# A two-helix minibinder against an archaeal histidinol phosphate phosphatase domain

A phenylalanine on a loop offers its aromatic ring at one end of this largely helical site. The target is an archaeal protein containing a histidinol phosphate phosphatase domain, and the binder has 64 residues.

Target: MSEDKPRYDFHMHTFYSDGELIPIELIRRAFVHGNRAIAITDHVSFSNVDEIIPAIARDCEQVDGWDITSIPGAEITHVPPSKMDSAVSKARKAGAKIIVVHGESPVEPVTPGTNRKAVENPEVDILAHPGFITADEAEIAKDNGVFIEITCRQGHSLTNGHVRAIASSVGAKMLVNTDAHDCEDISTYSSARKVALGSGMSESEADDVLVKNARELLKRAGY

Starting binder: LWEMIYAMLRRRLKKLADEFDEAVEEYRRSGGSPESFKEVMKILYKIGRVQRNIIYAAYKMENQ

Predicted starting complex, target first:
Amino acid sequence: MSEDKPRYDFHMHTFYSDGELIPIELIRRAFVHGNRAIAITDHVSFSNVDEIIPAIARDCEQVDGWDITSIPGAEITHVPPSKMDSAVSKARKAGAKIIVVHGESPVEPVTPGTNRKAVENPEVDILAHPGFITADEAEIAKDNGVFIEITCRQGHSLTNGHVRAIASSVGAKMLVNTDAHDCEDISTYSSARKVALGSGMSESEADDVLVKNARELLKRAGY
Amino acid sequence: LWEMIYAMLRRRLKKLADEFDEAVEEYRRSGGSPESFKEVMKILYKIGRVQRNIIYAAYKMENQ
Repeated sequence: MSEDKPRYDFHMHTFYSDGELIPIELIRRAFVHGNRAIAITDHVSFSNVDEIIPAIARDCEQVDGWDITSIPGAEITHVPPSKMDSAVSKARKAGAKIIVVHGESPVEPVTPGTNRKAVENPEVDILAHPGFITADEAEIAKDNGVFIEITCRQGHSLTNGHVRAIASSVGAKMLVNTDAHDCEDISTYSSARKVALGSGMSESEADDVLVKNARELLKRAGY
Repeated sequence: LWEMIYAMLRRRLKKLADEFDEAVEEYRRSGGSPESFKEVMKILYKIGRVQRNIIYAAYKMENQ
């Protein structure tokens, strides 16, 4: 049975942007749901990057005695594509260990060209819910080690079937993240696995994406 | 029963993904015309329904 498998979730929000929980509470609730590593990736841009990431990191640093790794990160959001590299650099300098870029989702559009600029930058870890991502963009993601997200977030998840089909067709690596905004959004391994199956993954593909790919990102980020 | 429904839904999702790719290509060729966008969104909502049904079928297989 898959109930004993660890859950890893690299796209979550706190009160520091548009989520409901302070970081330490989010970490605790994720642990209770069977998560063994999470990244806290609040919305950032040039206006808040220097305040938000260190604040999140302070709670991540305080976690002790719980069997969970908590990772300070950021979701680069609504940044003009021409400024993408600068925003990513600033987030990393501010202490982000996992960097997500808010993709071109049809239900919450960002500037066209965002997907492409994100995957062209190997310092980006994850392109989130990338809507109508093209095969060319997914190929670039593969070449640069950028993971493509399958999302649990209602609305953004409408394109999961397309995103999975494109990523799979070129061999780009995927992750399943919640984009959690409150405690009800936090997944278990079992619930995240069902989202992966809903995107069209086979059972073995879902298990590889949920564990193998997640562990690859963890190792690359220094965990 | 649920295993058969699950397999059928996976086949349908694959067909819809192919149809979606064609619709997105037309949307790009048209420069983003409203008519082509409407077609993209129609297929996308069909994909969304099939995805939810796959999730439900997986739940039923687990709990039968």

All structures and outcomes here are model predictions, untested by experiment. Each round makes one swap in the template, the best binder so far.

## Along the second helix

Problem: With phenylalanine in place of the binder's Tyr59, should we expect to keep, gain or lose binding?

Solution: Binding is likely to fall. Tyr59 rests against the target's Lys194, and the variant has no reliable placement. Only a hydroxyl is removed, so polarity may matter beside this charged residue.

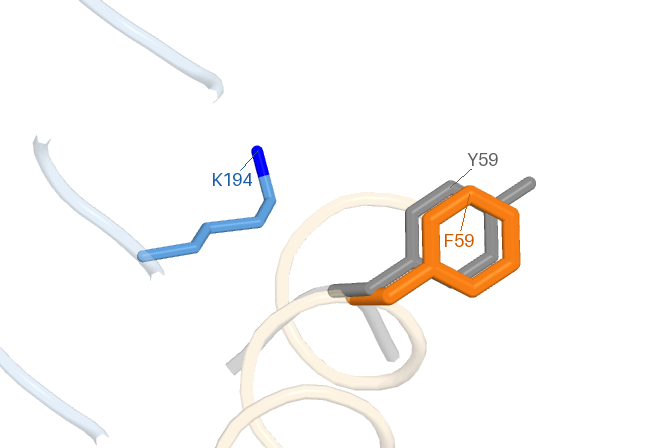
Phenylalanine (new, orange) replaces Tyr59 (old, gray) beside the target's Lys194 (blue). Dashes in these pictures mark polar contacts in a single prediction; some don't hold up in repeat predictions, and the text doesn't count them.

Problem: What consequence does asparagine in place of the binder's Gln51 have?

Solution: Predicted binding becomes much weaker. Gln51 hydrogen-bonds to the target's backbone at Ser157 and Gly161 and lies against Gly198. Asparagine yields no dependable complex, perhaps because its amide falls one carbon short.

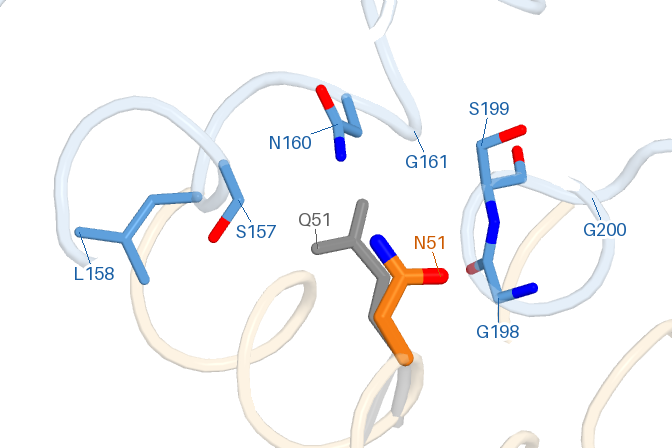
Asparagine replaces Gln51, overlaid on the template's pose, near the target's Ser157, Gly161 and Gly198.

Problem: How does valine in place of the binder's Tyr45 affect recognition?

Solution: Modelled recognition suffers badly. Tyr45 covers the target's Leu158, whereas the variant's position is uncertain. Valine probably lacks the reach, and it also suits helices poorly.

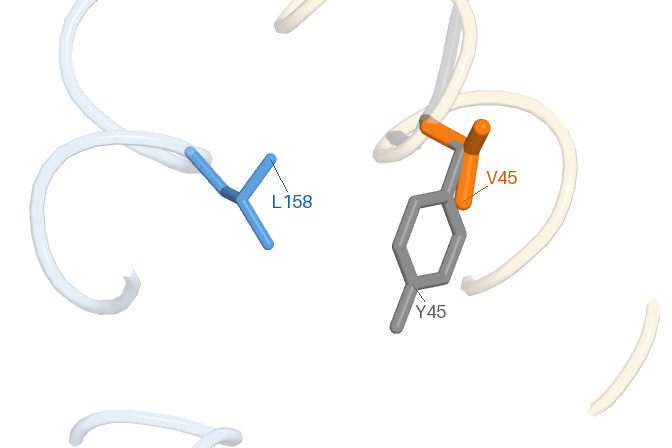
Valine replaces Tyr45, overlaid on the template's pose, by the target's Leu158.

Problem: Does leucine in place of the binder's Ile55 keep, gain or lose binding?

Solution: A large loss is likely. Ile55 nestles against the target's Lys194 and Val195, but with leucine no clear arrangement emerges. The two are isomers, which suggests that shape matters beyond hydrophobicity.

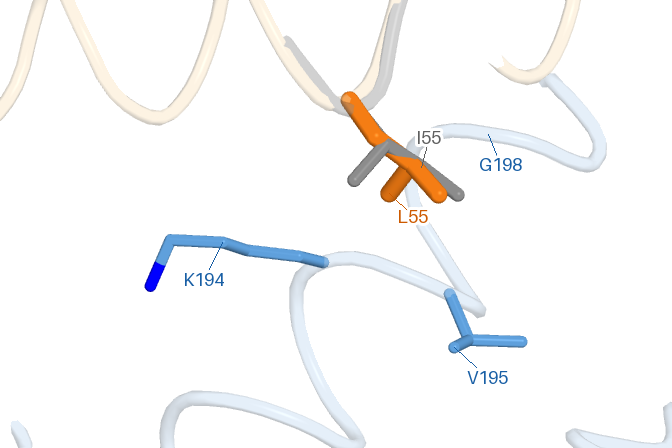
Leucine replaces Ile55, overlaid on the template's pose, near the target's Lys194 and Val195.

## Across both helices

Problem: What follows from leucine in place of the binder's Arg28?

Solution: Computed binding weakens sharply. Arg28, on the first helix, hydrogen-bonds to the backbone of the target's Phe132. Leucine's side chain cannot do so, which may be why the variant docks unconvincingly.

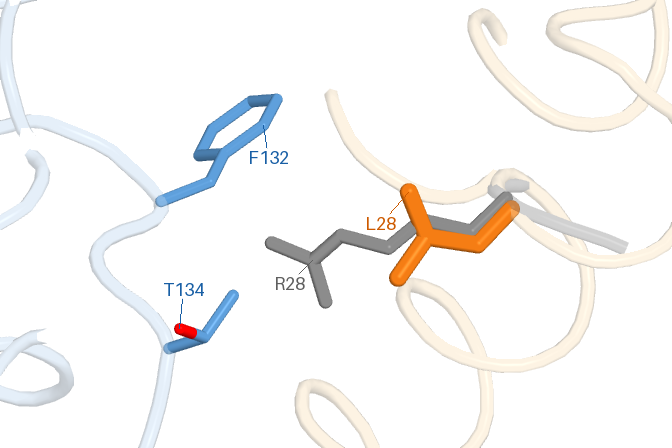
Leucine replaces Arg28, overlaid on the template's pose, near the target's Phe132 and Thr134.

Problem: How is recognition affected by tryptophan in place of the binder's Ile55?

Solution: Predicted recognition suffers greatly. Isoleucine's fit against the target's Lys194 and Val195 again gives way to an uncertain complex. Both an isomer and a bulky ring fare badly, suggesting a closely fitted space.

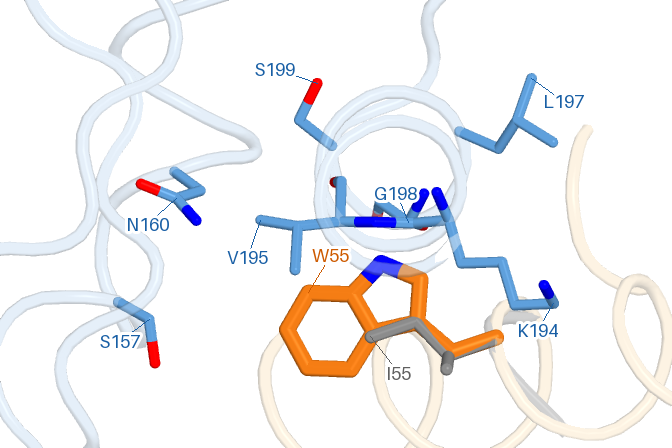
Tryptophan replaces Ile55, overlaid on the template's pose, near the target's Lys194, Val195 and Gly198.

Problem: Is asparagine in place of the binder's Tyr6 expected to keep, gain or lose binding?

Solution: It is likely to lose a great deal. Tyr6 only grazes the target's Leu197 and Met201, so its contacts hardly explain why the variant cannot be placed reliably. Asparagine's low helix propensity could contribute.

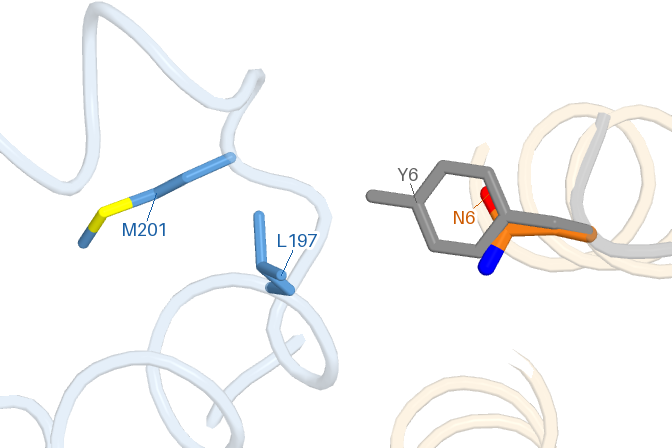
Asparagine replaces Tyr6, overlaid on the template's pose, near the target's Leu197 and Met201.

Problem: What does isoleucine in place of the binder's Gln51 do to binding?

Solution: Modelled binding becomes far weaker, with no trustworthy pose. Isoleucine has no amide for the target's backbone at Ser157 and Gly161. Taken with asparagine, this implies that both length and hydrogen bonding count.

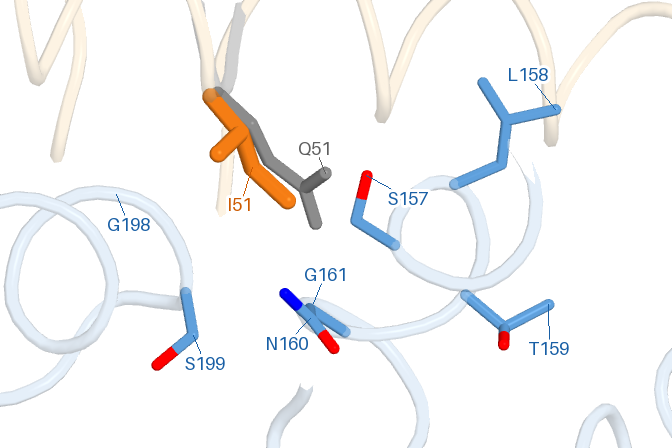
Isoleucine replaces Gln51, overlaid on the template's pose, near the target's Ser157 and Gly161.

Problem: What happens to recognition with serine in place of the binder's Ile54?

Solution: Computed recognition deteriorates severely. Ile54 sits against the target's Leu197 and Gly198, while the variant finds no definite position. Small, polar serine presumably leaves that patch uncovered. The starting binder remains the template.

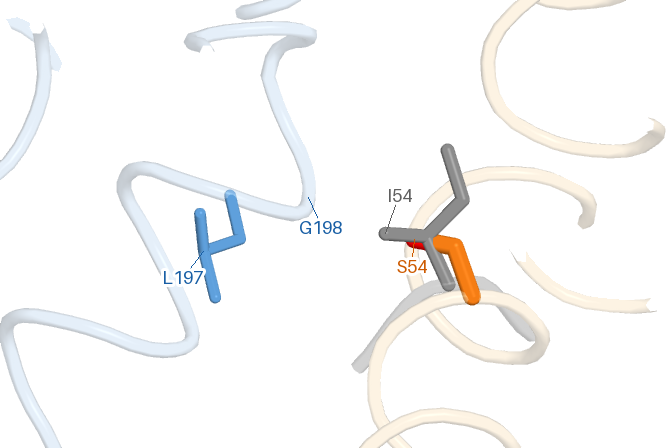
Serine replaces Ile54, overlaid on the template's pose, by the target's Leu197 and Gly198.

## Along the first helix

Problem: Would alanine in place of the binder's Tyr6 keep, gain or lose binding?

Solution: A gain is likely, and this becomes the template. Ala6 makes no lasting target contact, but others shift. The binder's Arg10 trades backbone hydrogen bonds to Gly200 and Met201 for packing on Gly200, its Leu13 meets Gly161, and its Phe20 leaves Phe132 for Thr159. Alanine favors helices and asparagine does not, which may explain their opposite outcomes.

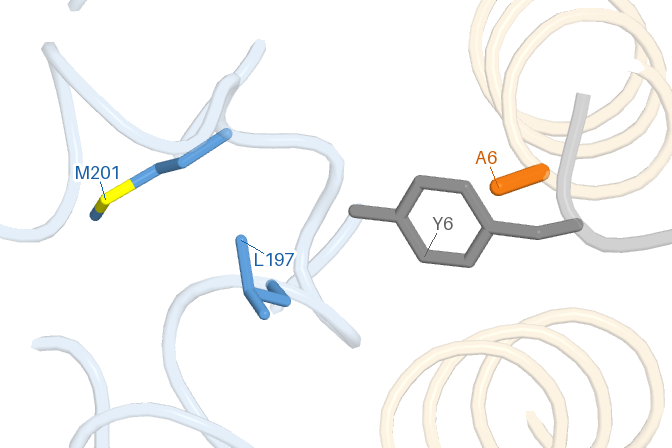
Alanine replaces Tyr6 near the target's Leu197 and Met201.

Problem: What consequence does leucine in place of the binder's Phe20 have?

Solution: Predicted binding becomes weaker. Phe20 touches the target's Thr159 and His162, whereas leucine touches Phe132 and His162. The binder's Val40 and Leu44 also reach Phe132, and Leu44 leaves the target's Pro106. Despite the new contacts, a flat ring seems to suit this spot better.

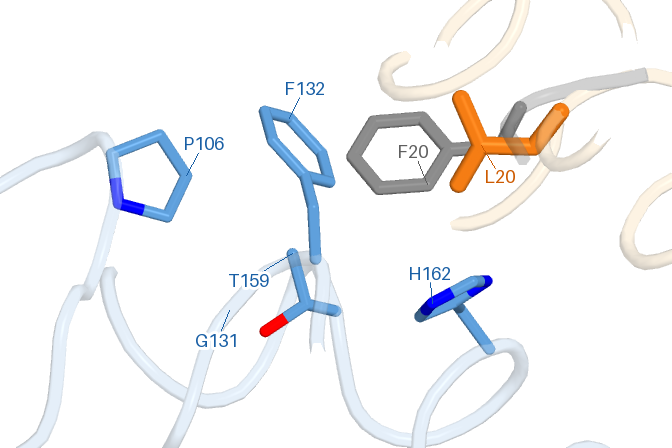
Leucine replaces Phe20 among the target's Phe132, Thr159 and His162.

Problem: How does tyrosine in place of the binder's Leu13 affect recognition?

Solution: Modelled recognition suffers heavily. Leu13 lies against the target's Gly161 and Ser199, and the variant has no convincing placement. Packing against glycine means approaching the backbone, probably leaving too little room for a ring.

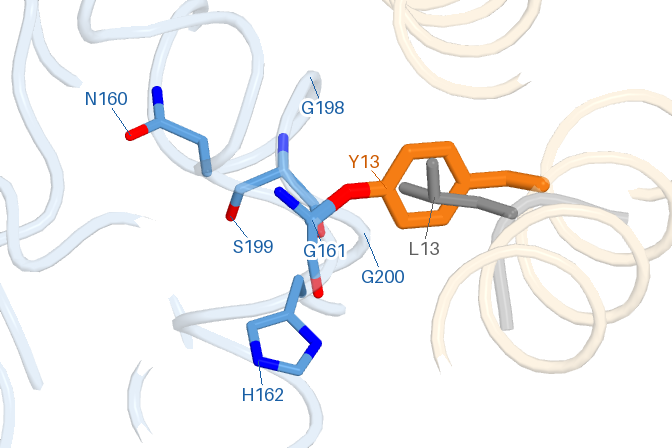
Tyrosine replaces Leu13 near the target's Gly161 and Ser199.

Problem: With glutamine in place of the binder's Asp21, is binding kept, gained or lost?

Solution: It is likely to gain, and the swap is carried forward. Asp21 by now simply rests on the target's His162, whereas glutamine reaches Ile166. A longer, neutral side chain plausibly suits that hydrophobic neighbor. The binder's Phe20 and Val40 regain Phe132, while Phe20 releases Thr159, Leu44 releases Pro106 and Ile55 releases Gly198.

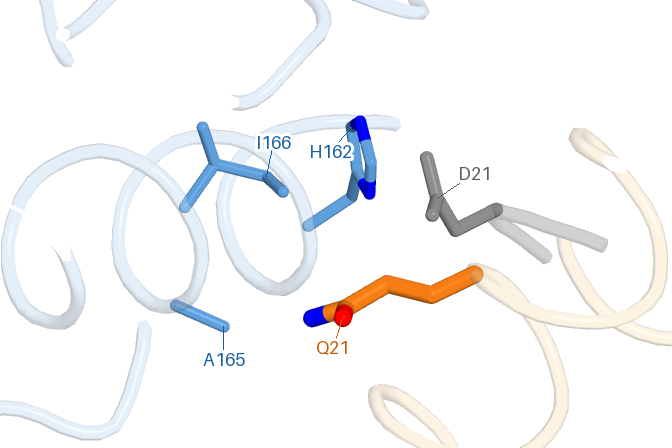
Glutamine replaces Asp21 near the target's His162, Ala165 and Ile166.

Problem: What follows from leucine in place of the binder's Val24?

Solution: Computed binding becomes stronger, so leucine joins the template. Valine touches the target's Phe132, while leucine spans both Phe132 and His162. Its extra carbon probably fills space beside the two rings.

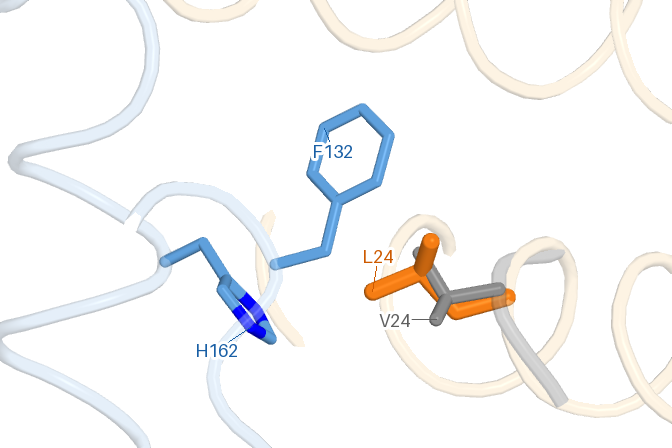
Leucine replaces Val24 beside the target's Phe132 and His162.

## The second helix and its edges

Problem: What happens to recognition with glutamate in place of the binder's Arg49?

Solution: Predicted recognition improves, and the swap is kept. Neither residue touches the target consistently, so contacts offer no explanation. Reversing the charge might ease repulsion within this lysine- and arginine-rich binder.

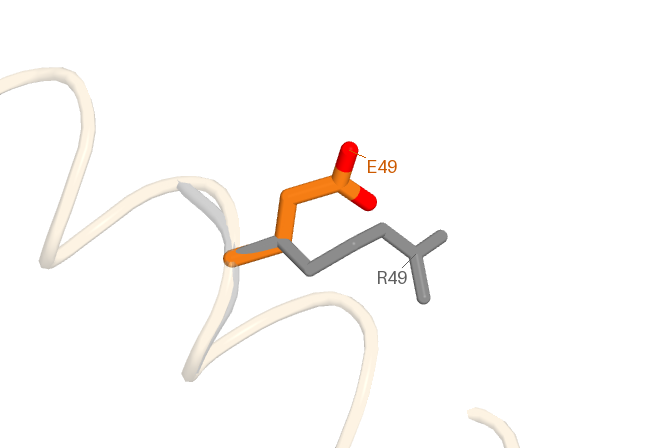
Glutamate replaces Arg49, with no target residue close enough to draw.

Problem: Should tyrosine in place of the binder's Leu44 keep, gain or lose binding?

Solution: A steep loss is likely. Leu44 fits against the target's Leu158 and Thr159, but the variant's docking is unresolved. The larger, rigid ring may crowd this patch.

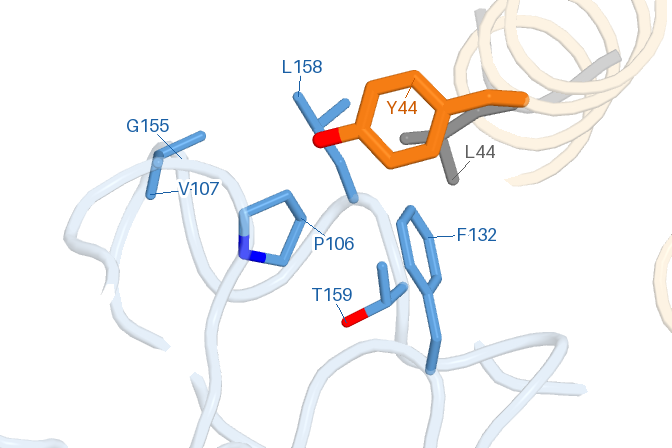
Tyrosine replaces Leu44 near the target's Phe132, Leu158 and Thr159.

Problem: What does alanine in place of the binder's Glu62 do to binding?

Solution: Modelled binding becomes much weaker. Glu62 forms a salt bridge with the target's Lys194 and a hydrogen bond to Ser190. Alanine makes no stable contact, so the carboxylate apparently anchors this end.

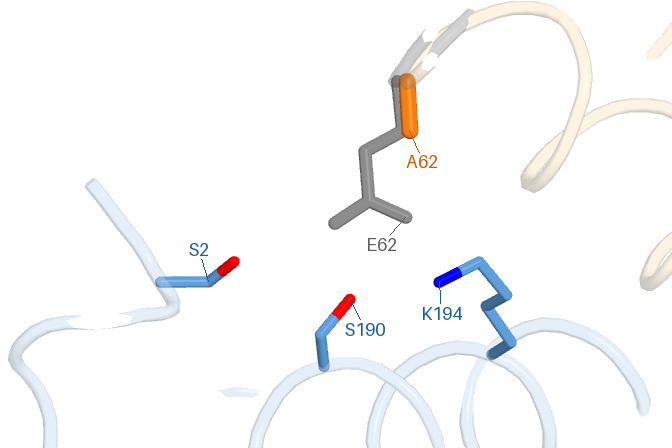
Alanine replaces Glu62 near the target's Ser190 and Lys194.

## The whole interface

The best binder carries Ala6, Gln21, Leu24 and Glu49. It is predicted to bind far better than the start, with a confidently modelled interface.

Final binder: LWEMIAAMLRRRLKKLADEFQEALEEYRRSGGSPESFKEVMKILYKIGEVQRNIIYAAYKMENQ

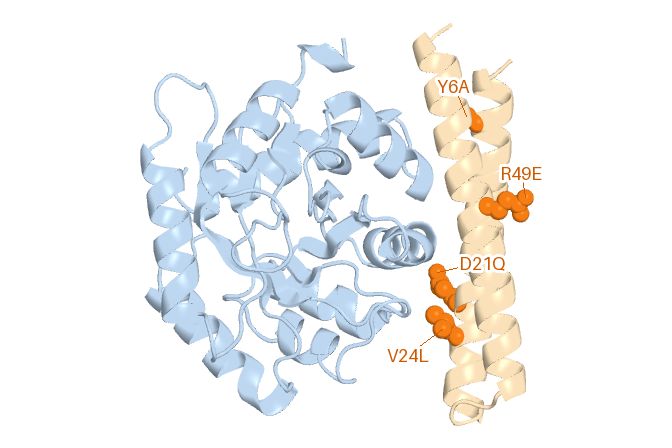
The final complex shows the target in pale blue and the binder in pale orange, with changed side chains as orange spheres.

What does this target want? Around its Phe132 and His162, the predictions favor the binder's aromatic Phe20 and aliphatic Leu24, with Val40 alongside, Arg28 bonding to the loop backbone and Gln21 reaching the target's Ile166.

In the middle, they favor the binder's Gln51, a long amide for the target's backbone, among fitted hydrophobic side chains at Leu13, Leu44, Ile54 and Ile55, plus the ring of Tyr45. The target's Lys194 is best met by Tyr59 and the acidic Glu62. Away from direct contact, the binder does better with Ala6 and Glu49.

The predictions argue against larger rings at binder positions 13, 44 and 55, smaller side chains at 20, 45 and 54, asparagine at 6, and removing the polar groups at 28, 51, 59 and 62. Even conservative swaps at 51, 55 and 59 are expected to cost binding.